User: The target is ATP-dependent dethiobiotin synthetase BioD.

Target sequence: MSIFFVTGTDTDAGKTLVSSALLWRARHMGLTTLGIKPIASGCEQQDGGWRNRDALSLQQQSWPQLDYALHNPLRFPEAIAPHIAAELHGQHLSVTSVEQALQPVLAQKAQFTLIEGAGGWHLPLNNQGQMLSDWVAQHTWPVVLVIGLRLGCLNHASLTVSAIRQAGLTLAGWVVNHVDPDMPYQQENIATLQAIMSAPCLGRIPWLEQASAENAAPFLNLQSLHLVDVG

Starting minibinder: MRRGENDTPEEKELRARARRLIDELGDLMWLLAEEYPRVRREAKAAGLSSSDPEVRRRLQAISRVARAASELEDALYRYLA

Structure prediction before any mutation:
Amino acid sequence: MSIFFVTGTDTDAGKTLVSSALLWRARHMGLTTLGIKPIASGCEQQDGGWRNRDALSLQQQSWPQLDYALHNPLRFPEAIAPHIAAELHGQHLSVTSVEQALQPVLAQKAQFTLIEGAGGWHLPLNNQGQMLSDWVAQHTWPVVLVIGLRLGCLNHASLTVSAIRQAGLTLAGWVVNHVDPDMPYQQENIATLQAIMSAPCLGRIPWLEQASAENAAPFLNLQSLHLVDVG
Amino acid sequence: MRRGENDTPEEKELRARARRLIDELGDLMWLLAEEYPRVRREAKAAGLSSSDPEVRRRLQAISRVARAASELEDALYRYLA
């Protein structure tokens, strides 16, 4: 049983594409998989309640599939910072409330579990200084960093790695996601990332015409995550 | 008895070759990820869109290699485990 937390250099780094692709590949190798979106804002109304596109993608790549609320316990319709959305609905997020909300799904025993953050590494839970990253550190889960390759990503990646390291956590791997097909000097930016990272690169996803878990999966590898074969 | 401890020389050689091939497939996937955007840049410089039949053929070929390589990589990994 392996649990990783997936973070990104920014909101649009491609955490869900990478998470879904890793789950897809593990599922097709015969592993049981579980994708979790603890907190989601920008949810859309659907039959059965509010739904988030990231959480639906993770649920789709989970085997066996669970009820939606297990995959995404804390959800808000507003497309804003989750702690602000929570306050609009009379809710106060904290490390304790996140832990309590996630207990039922954390009791599930999948062979490969990915917990996907919202925004970047330091997601505020409240105005008292608690961050989602504090919850991750409490569990000492290894972290996978998704880097959206665009101007500014070198700074964001460097700061994120420093913050993960200062929290005493392991950076289990990183992924390059080519989010801007027109970015100049992409290879030079990747070379800089390789020079400053001290963890395995799990691969790089080119800009895809159809960005789906199945189409992205071949460009990522699971070997550096040391998952158990279920043959 | 530990896994692989009683392997014959032939079994040990097979496992060693499989491990080397897994490493080579990882290197191939890294290079293939650059081939996709290179084909797109070359097409754009030539005034062609991604709907051009030859550009589509080249991108599809890259995708087919990537899928086949990843499937073989996973099979080898499972065989060694």

Advisor: Every structure and effect on binding described here comes from computation, not experiment.

User: The first round is Arg19Lys+Ser63Trp. Neither binder residue has a steady target contact. I'm worried this might wreck binding. Should I be?

Advisor: No, it is predicted to enhance it, and this becomes the parent sequence. Trp63, on the binder's second helix, lies against the target's Asn215 and Phe219 and hydrogen-bonds to the Asn215 backbone. Lys19 only grazes the target's tail. The large ring probably covers surface that serine cannot reach, though the swaps are not tested separately.

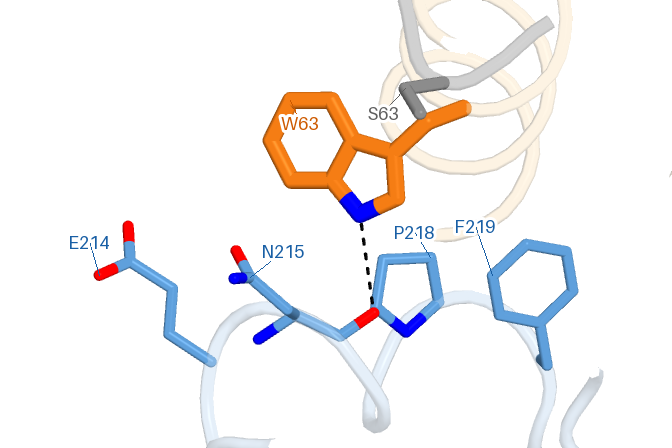
Ser63Trp near target Glu214, Asn215, Pro218 and Phe219, with the old side chain gray, the new one orange and target residues blue. Here and below, any dashes link polar atoms that lie close in one sampled model; a bond that most other predictions lack is treated as absent in the text.

User: Binder Arg15, on the first helix, just brushes target Val230. Would Arg15Met be a step backward?

Advisor: More like standing still, by the prediction, so the parent stays. Met15 makes no steady contact, and the lost touch seems to matter little.

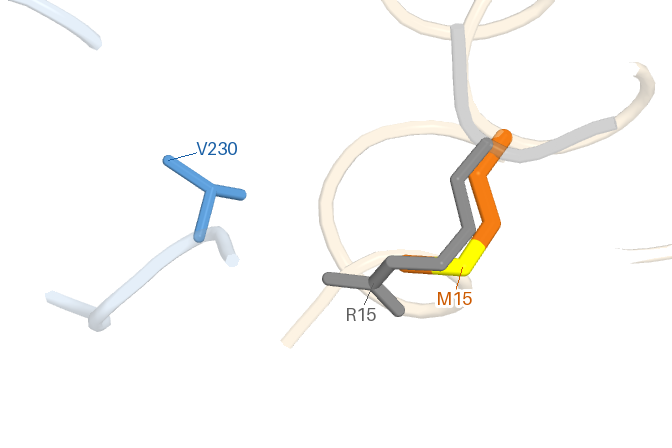
Arg15Met near target Val230.

User: Next is Ile22Ala+Glu34Leu+Trp63Tyr+Ala81Val. Ile22 and Ala81 lightly touch the target's tail, Glu34 bonds to its Gln187 and Arg204, and Trp63 covers its Asn215 and Phe219. Is this affinity-enhancing, affinity-reducing or neutral?

Advisor: Strongly affinity-reducing in the prediction, and it is dropped. No reliable bound arrangement emerges. Leucine cannot keep Glu34's salt bridge to Arg204, and trimming Ile22 might disturb the binder's own packing, but no single swap can be blamed.

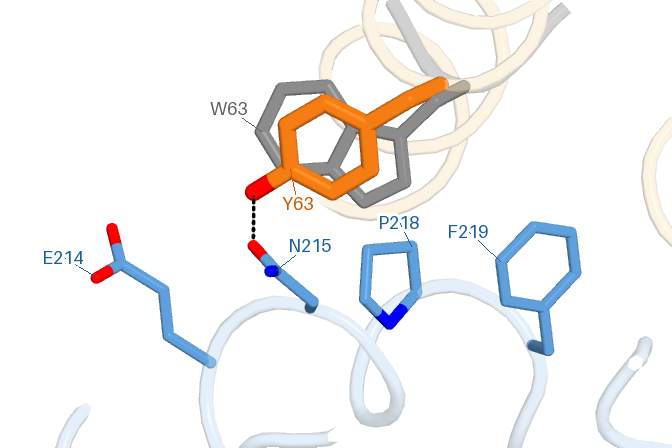
Trp63Tyr near target Glu214, Asn215, Pro218 and Phe219.

User: Binder Ala66, on the second helix, rests against target Phe219. Would Ala66Glu tighten or loosen the grip?

Advisor: It is predicted to loosen it drastically, and the parent stays. The model no longer places the binder with confidence. Glutamate probably pushes a longer, charged side chain into a snug nonpolar spot, where it has little room and must shed water.

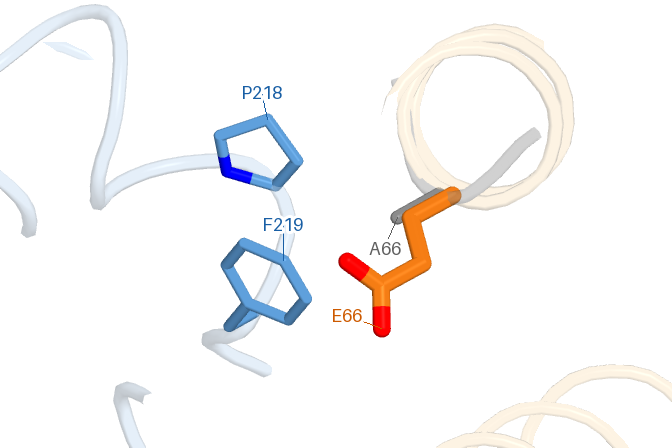
Ala66Glu, laid onto the parent's pose, near target Pro218 and Phe219.

User: Binder Trp30 packs against target Ile190, Gln194, Cys201 and Arg204, with a backbone hydrogen bond to the last. Ser70 touches target Pro218 and has a backbone hydrogen bond to Arg25. Is Trp30Lys+Ser70Lys worse at binding than the parent?

Advisor: Yes, it is predicted to be far worse, with no trustworthy docking, and is discarded. Lysine is a poor substitute for a broad ring on a partly greasy patch, and both new positive charges would lie near target arginines. Either swap, or both, could be responsible.

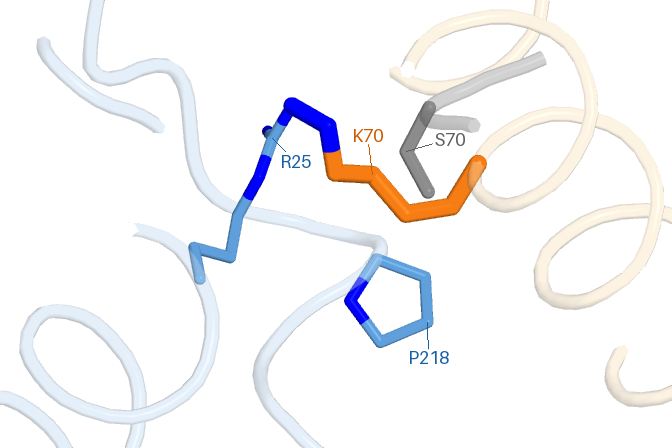
Ser70Lys near target Arg25 and Pro218.

User: Binder Tyr36, on the first helix, leans on target Pro206 and Leu208. Would Tyr36Ile be an affinity-maturing change?

Advisor: No, it erodes predicted affinity and is not kept. Ile36 touches Pro206 but no longer Leu208. Among other shifts, binder Arg40 loses its salt bridge to target Glu209, and Trp63 its hydrogen bond. The shorter, branched side chain seems unable to span this loop as the ring does.

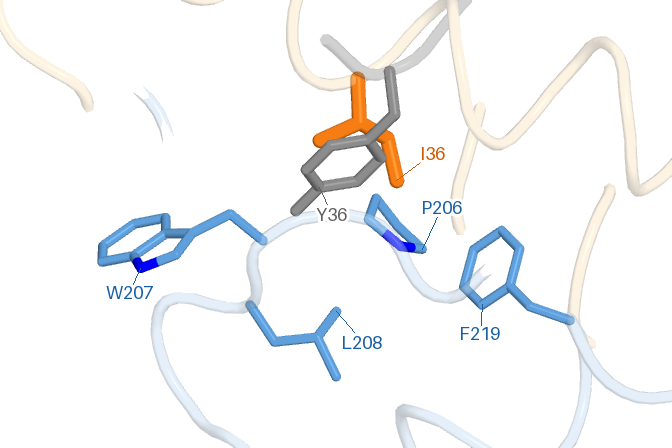
Tyr36Ile near target Pro206, Trp207, Leu208 and Phe219.

User: Its neighbor in the binder, Pro37, only skims target Pro206. Should I worry that Pro37Asn might wreck binding?

Advisor: No, it is predicted to enhance it greatly, giving a new parent. Asn37 packs against Pro206 and hydrogen-bonds to target His178 and the Trp207 backbone. Binder Ala33, Tyr36 and Arg40 also gain contacts with the Pro206 and Trp207 loop. The amide likely supplies polar bonds that proline cannot, and removing a proline may relax the helix.

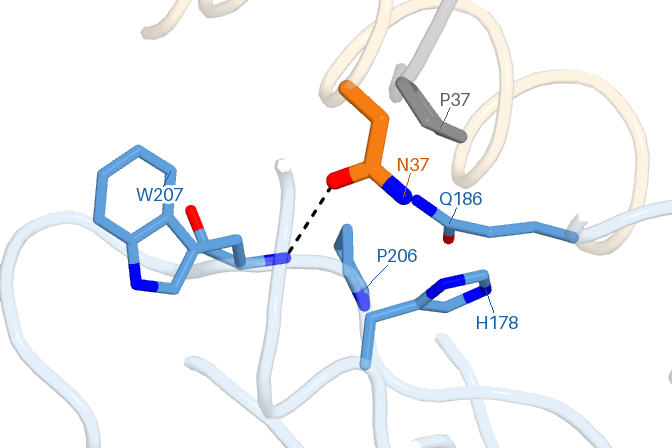
Pro37Asn near target His178, Gln186, Pro206 and Trp207.

User: Binder Glu10, early in the first helix, makes no lasting target contact. Would Glu10Pro be a step backward?

Advisor: No, predicted binding stands still, and so does the parent. Pro10 is also away from the target, and a helix's first turn generally accepts proline.

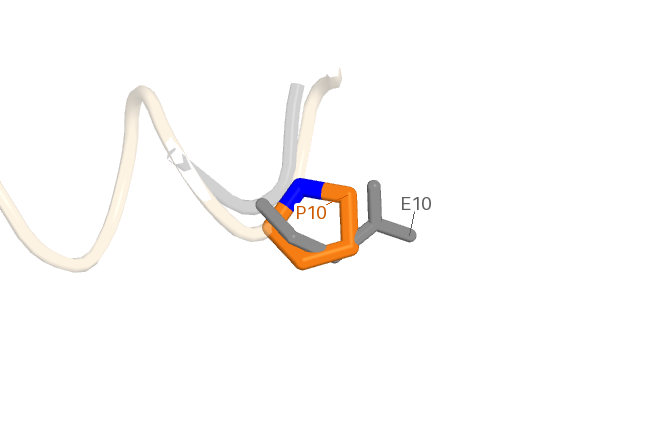
Glu10Pro, with no target residue close enough to draw.

User: Binder Gly26, midway along that helix, has no steady contact either. Classify Gly26Lys as affinity-enhancing, affinity-reducing or neutral.

Advisor: Neutral in the prediction, so it is not adopted. Lys26 reaches target Asn221 and Gln223, while binder Trp63 slips off Pro218. There appears to be room here, but the added contact brings no net benefit.

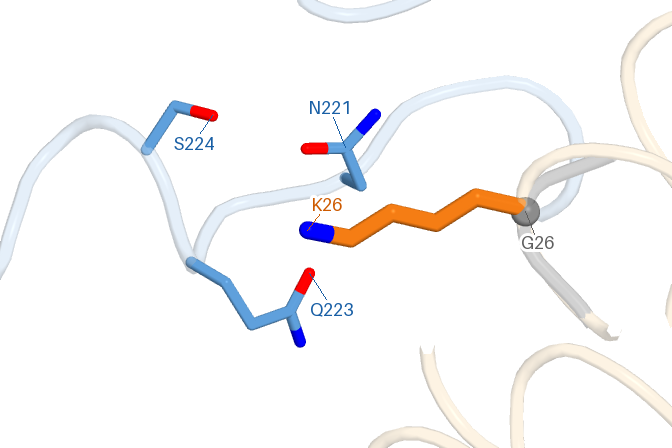
Gly26Lys near target Asn221, Gln223 and Ser224.

User: Now Arg3Glu+Ala33Ser+Tyr77Trp+Arg78Ala. Arg3 grazes the target's tail, and Ala33 sits against its Arg204, Pro206 and Phe219. Tyr77 touches target Met29 and the tail, bonding to the Leu227 backbone, while Arg78 touches Met29 and bonds to its backbone. Would this tighten or loosen the grip?

Advisor: Likely neither, according to the model, and the parent stays. Ser33 gains a hydrogen bond to the Arg204 backbone but leaves Pro206. Trp77 keeps most of the packing without the Leu227 bond, and Glu3 and Ala78 make no steady contact. Gains may offset losses, or these positions may simply be forgiving.

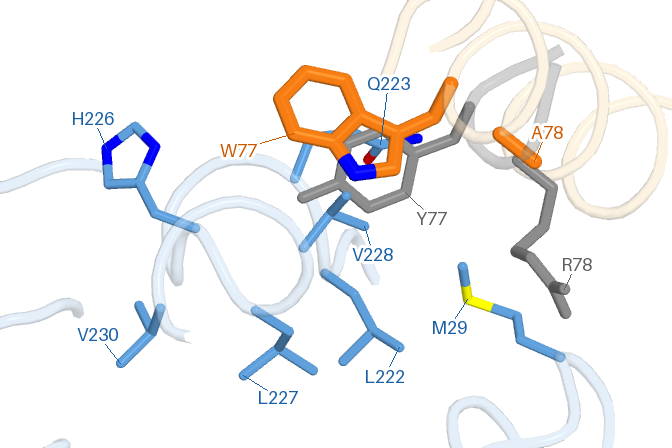
Tyr77Trp and Arg78Ala near target Met29, Gln223, Leu227, Val228 and Val230.

User: Binder Arg78 still has that packing and backbone bond with target Met29. Is Arg78Met alone worse at binding than the parent?

Advisor: No, it is predicted to be equivalent, and is not carried forward. Met78 lies against target Met29 and Val228 without the hydrogen bond. Together with the alanine variant, this suggests the bond is dispensable.

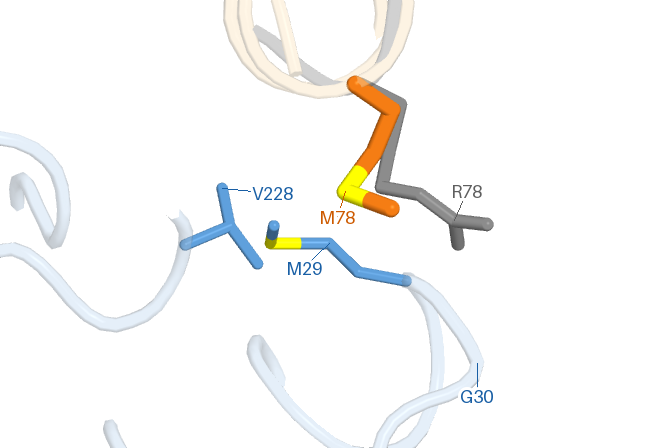
Arg78Met near target Met29, Gly30 and Val228.

User: The binder's own Met29 barely reaches target Pro218 and Phe219, and Arg38 has no steady contact. Ser70 meets target Arg25 and Pro218, and Glu73 forms a salt bridge with Arg25. Would Met29Gln+Arg38Glu+Ser70Ala+Glu73Ala mature affinity?

Advisor: Yes, it matures predicted affinity, and all four enter the parent. Gln29 hydrogen-bonds to target Asn221 and the Pro218 backbone. Ala70 keeps serine's contacts, Glu38 stays clear, and Ala73 gives up the salt bridge, just brushing Asn221. Glutamine's amide plausibly suits these polar groups better than methionine, but its share of the gain is not isolated.

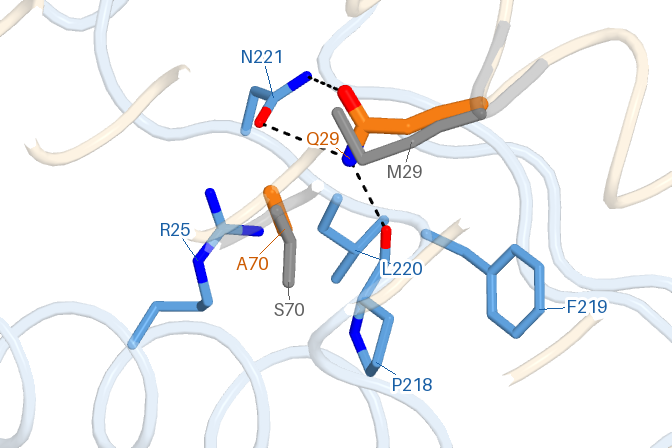
Met29Gln and Ser70Ala near target Arg25, Pro218, Phe219 and Asn221.

User: Binder Arg40 packs against target Trp207 and Glu209 and bonds to the Trp207 backbone. Trp63 now spans target Glu214, Asn215, Pro218 and Phe219, with its Asn215 backbone bond. I'm worried Arg40Ile+Trp63Tyr might wreck binding. Should I be?

Advisor: No, it seems to leave predicted binding alone, and the parent stays. Ile40 keeps only the packing on Trp207. Tyr63 touches Asn215 and Pro218 and hydrogen-bonds to the Glu214 backbone. Another aromatic ring apparently serves, which makes Trp63Tyr a less likely culprit in the third round.

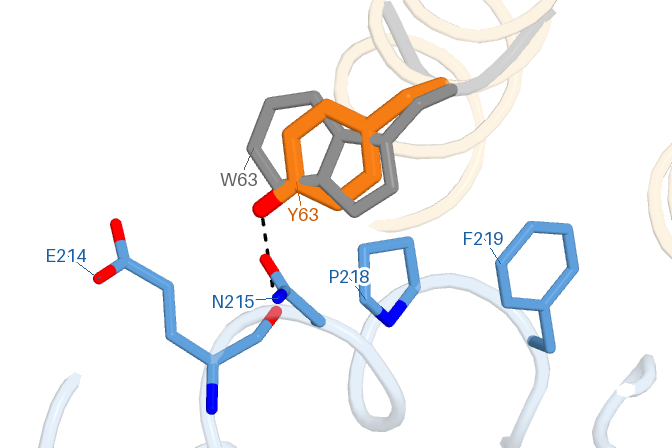
Trp63Tyr beside target Glu214, Asn215, Pro218 and Phe219.

User: Starting from those same contacts, would Arg40Phe+Trp63Phe be a step backward?

Advisor: The prediction is another standstill, with no change of parent. Phe40 lies against target Pro181, Trp207 and Glu209, and Phe63 against Asn215 and Pro218. Neither side chain makes a hydrogen bond, so packing is probably enough at both positions.

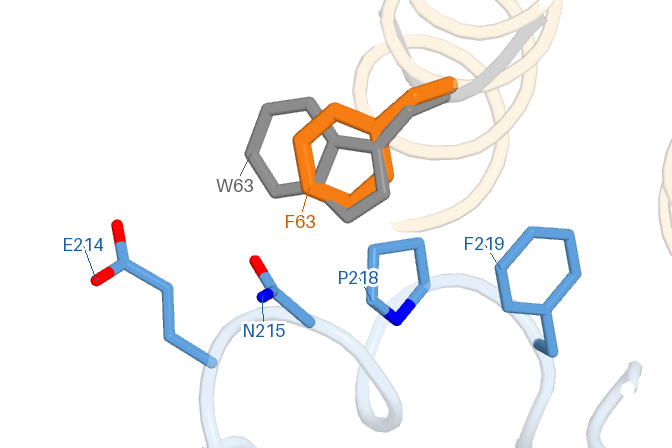
Trp63Phe near target Glu214, Asn215, Pro218 and Phe219.

User: Next is Asn37Pro+Trp63Phe+Arg67Lys+Ala70Ser. Asn37 bonds to target His178 and Trp207, Trp63 spans its patch from Glu214 to Phe219, and Arg67 and Ala70 both touch its Pro218, with Ala70's backbone bonded to Arg25. How would you classify this variant?

Advisor: Affinity-reducing in the prediction, so it is set aside. Pro37 loses both hydrogen bonds, and binder Ala33, Tyr36 and Arg40 lose the contacts that arrived with asparagine. Phe63 covers only Asn215 and Pro218, while Lys67 and Ser70 preserve their predecessors' contacts. Asn37Pro is the likeliest cause, since it reverses a swap that helped on its own, though the others may contribute.

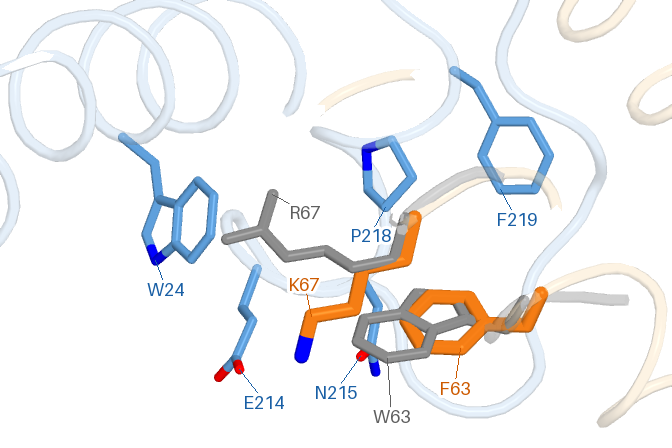
Trp63Phe and Arg67Lys near target Trp24, Glu214, Asn215, Pro218 and Phe219.

User: Which design comes out best overall, and what does this target want from a binder?

Advisor: The best carries Arg19Lys+Met29Gln+Pro37Asn+Arg38Glu+Ser63Trp+Ser70Ala+Glu73Ala. It is predicted to bind far better than the start, with a confidently modelled interface.

Final sequence: MRRGENDTPEEKELRARAKRLIDELGDLQWLLAEEYNEVRREAKAAGLSSSDPEVRRRLQAIWRVARAAAELADALYRYLA

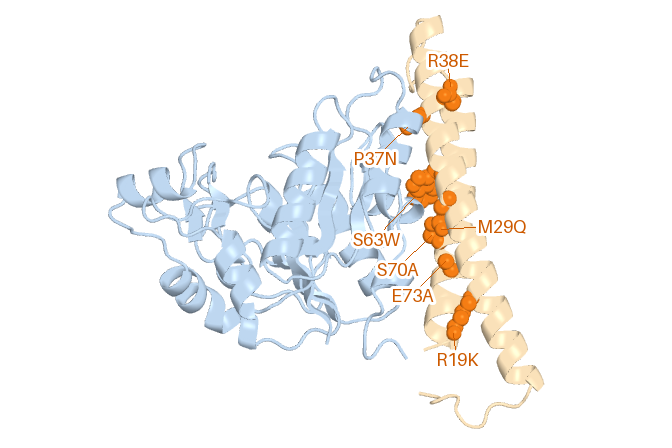
The final complex, with the target pale blue, the binder pale orange and side chains that differ from the start as orange spheres.

On the binder's first helix, the predictions most clearly favor asparagine at 37, bonding to target His178 and the Trp207 backbone, beside a tyrosine at 36 that reaches Leu208. They also support keeping Trp30 against target Ile190 and Cys201, keeping Glu34 paired with Arg204, and placing glutamine at 29 by Asn221, although each of these changes only alongside other swaps.

On the second helix, they favor an aromatic ring at 63 over target Asn215 and Pro218, with small residues at 66 and 70 against Phe219 and Pro218. Binder positions 10, 15, 26, 40 and 78 appear tolerant of the replacements tried, and extra contacts there need not improve predicted binding.

The predictions argue against proline at 37, isoleucine at 36, glutamate at 66 and the pair of lysines at 30 and 70. They favor rings and small side chains on the target's nonpolar patches, with amides where its backbone and polar side chains offer hydrogen bonds.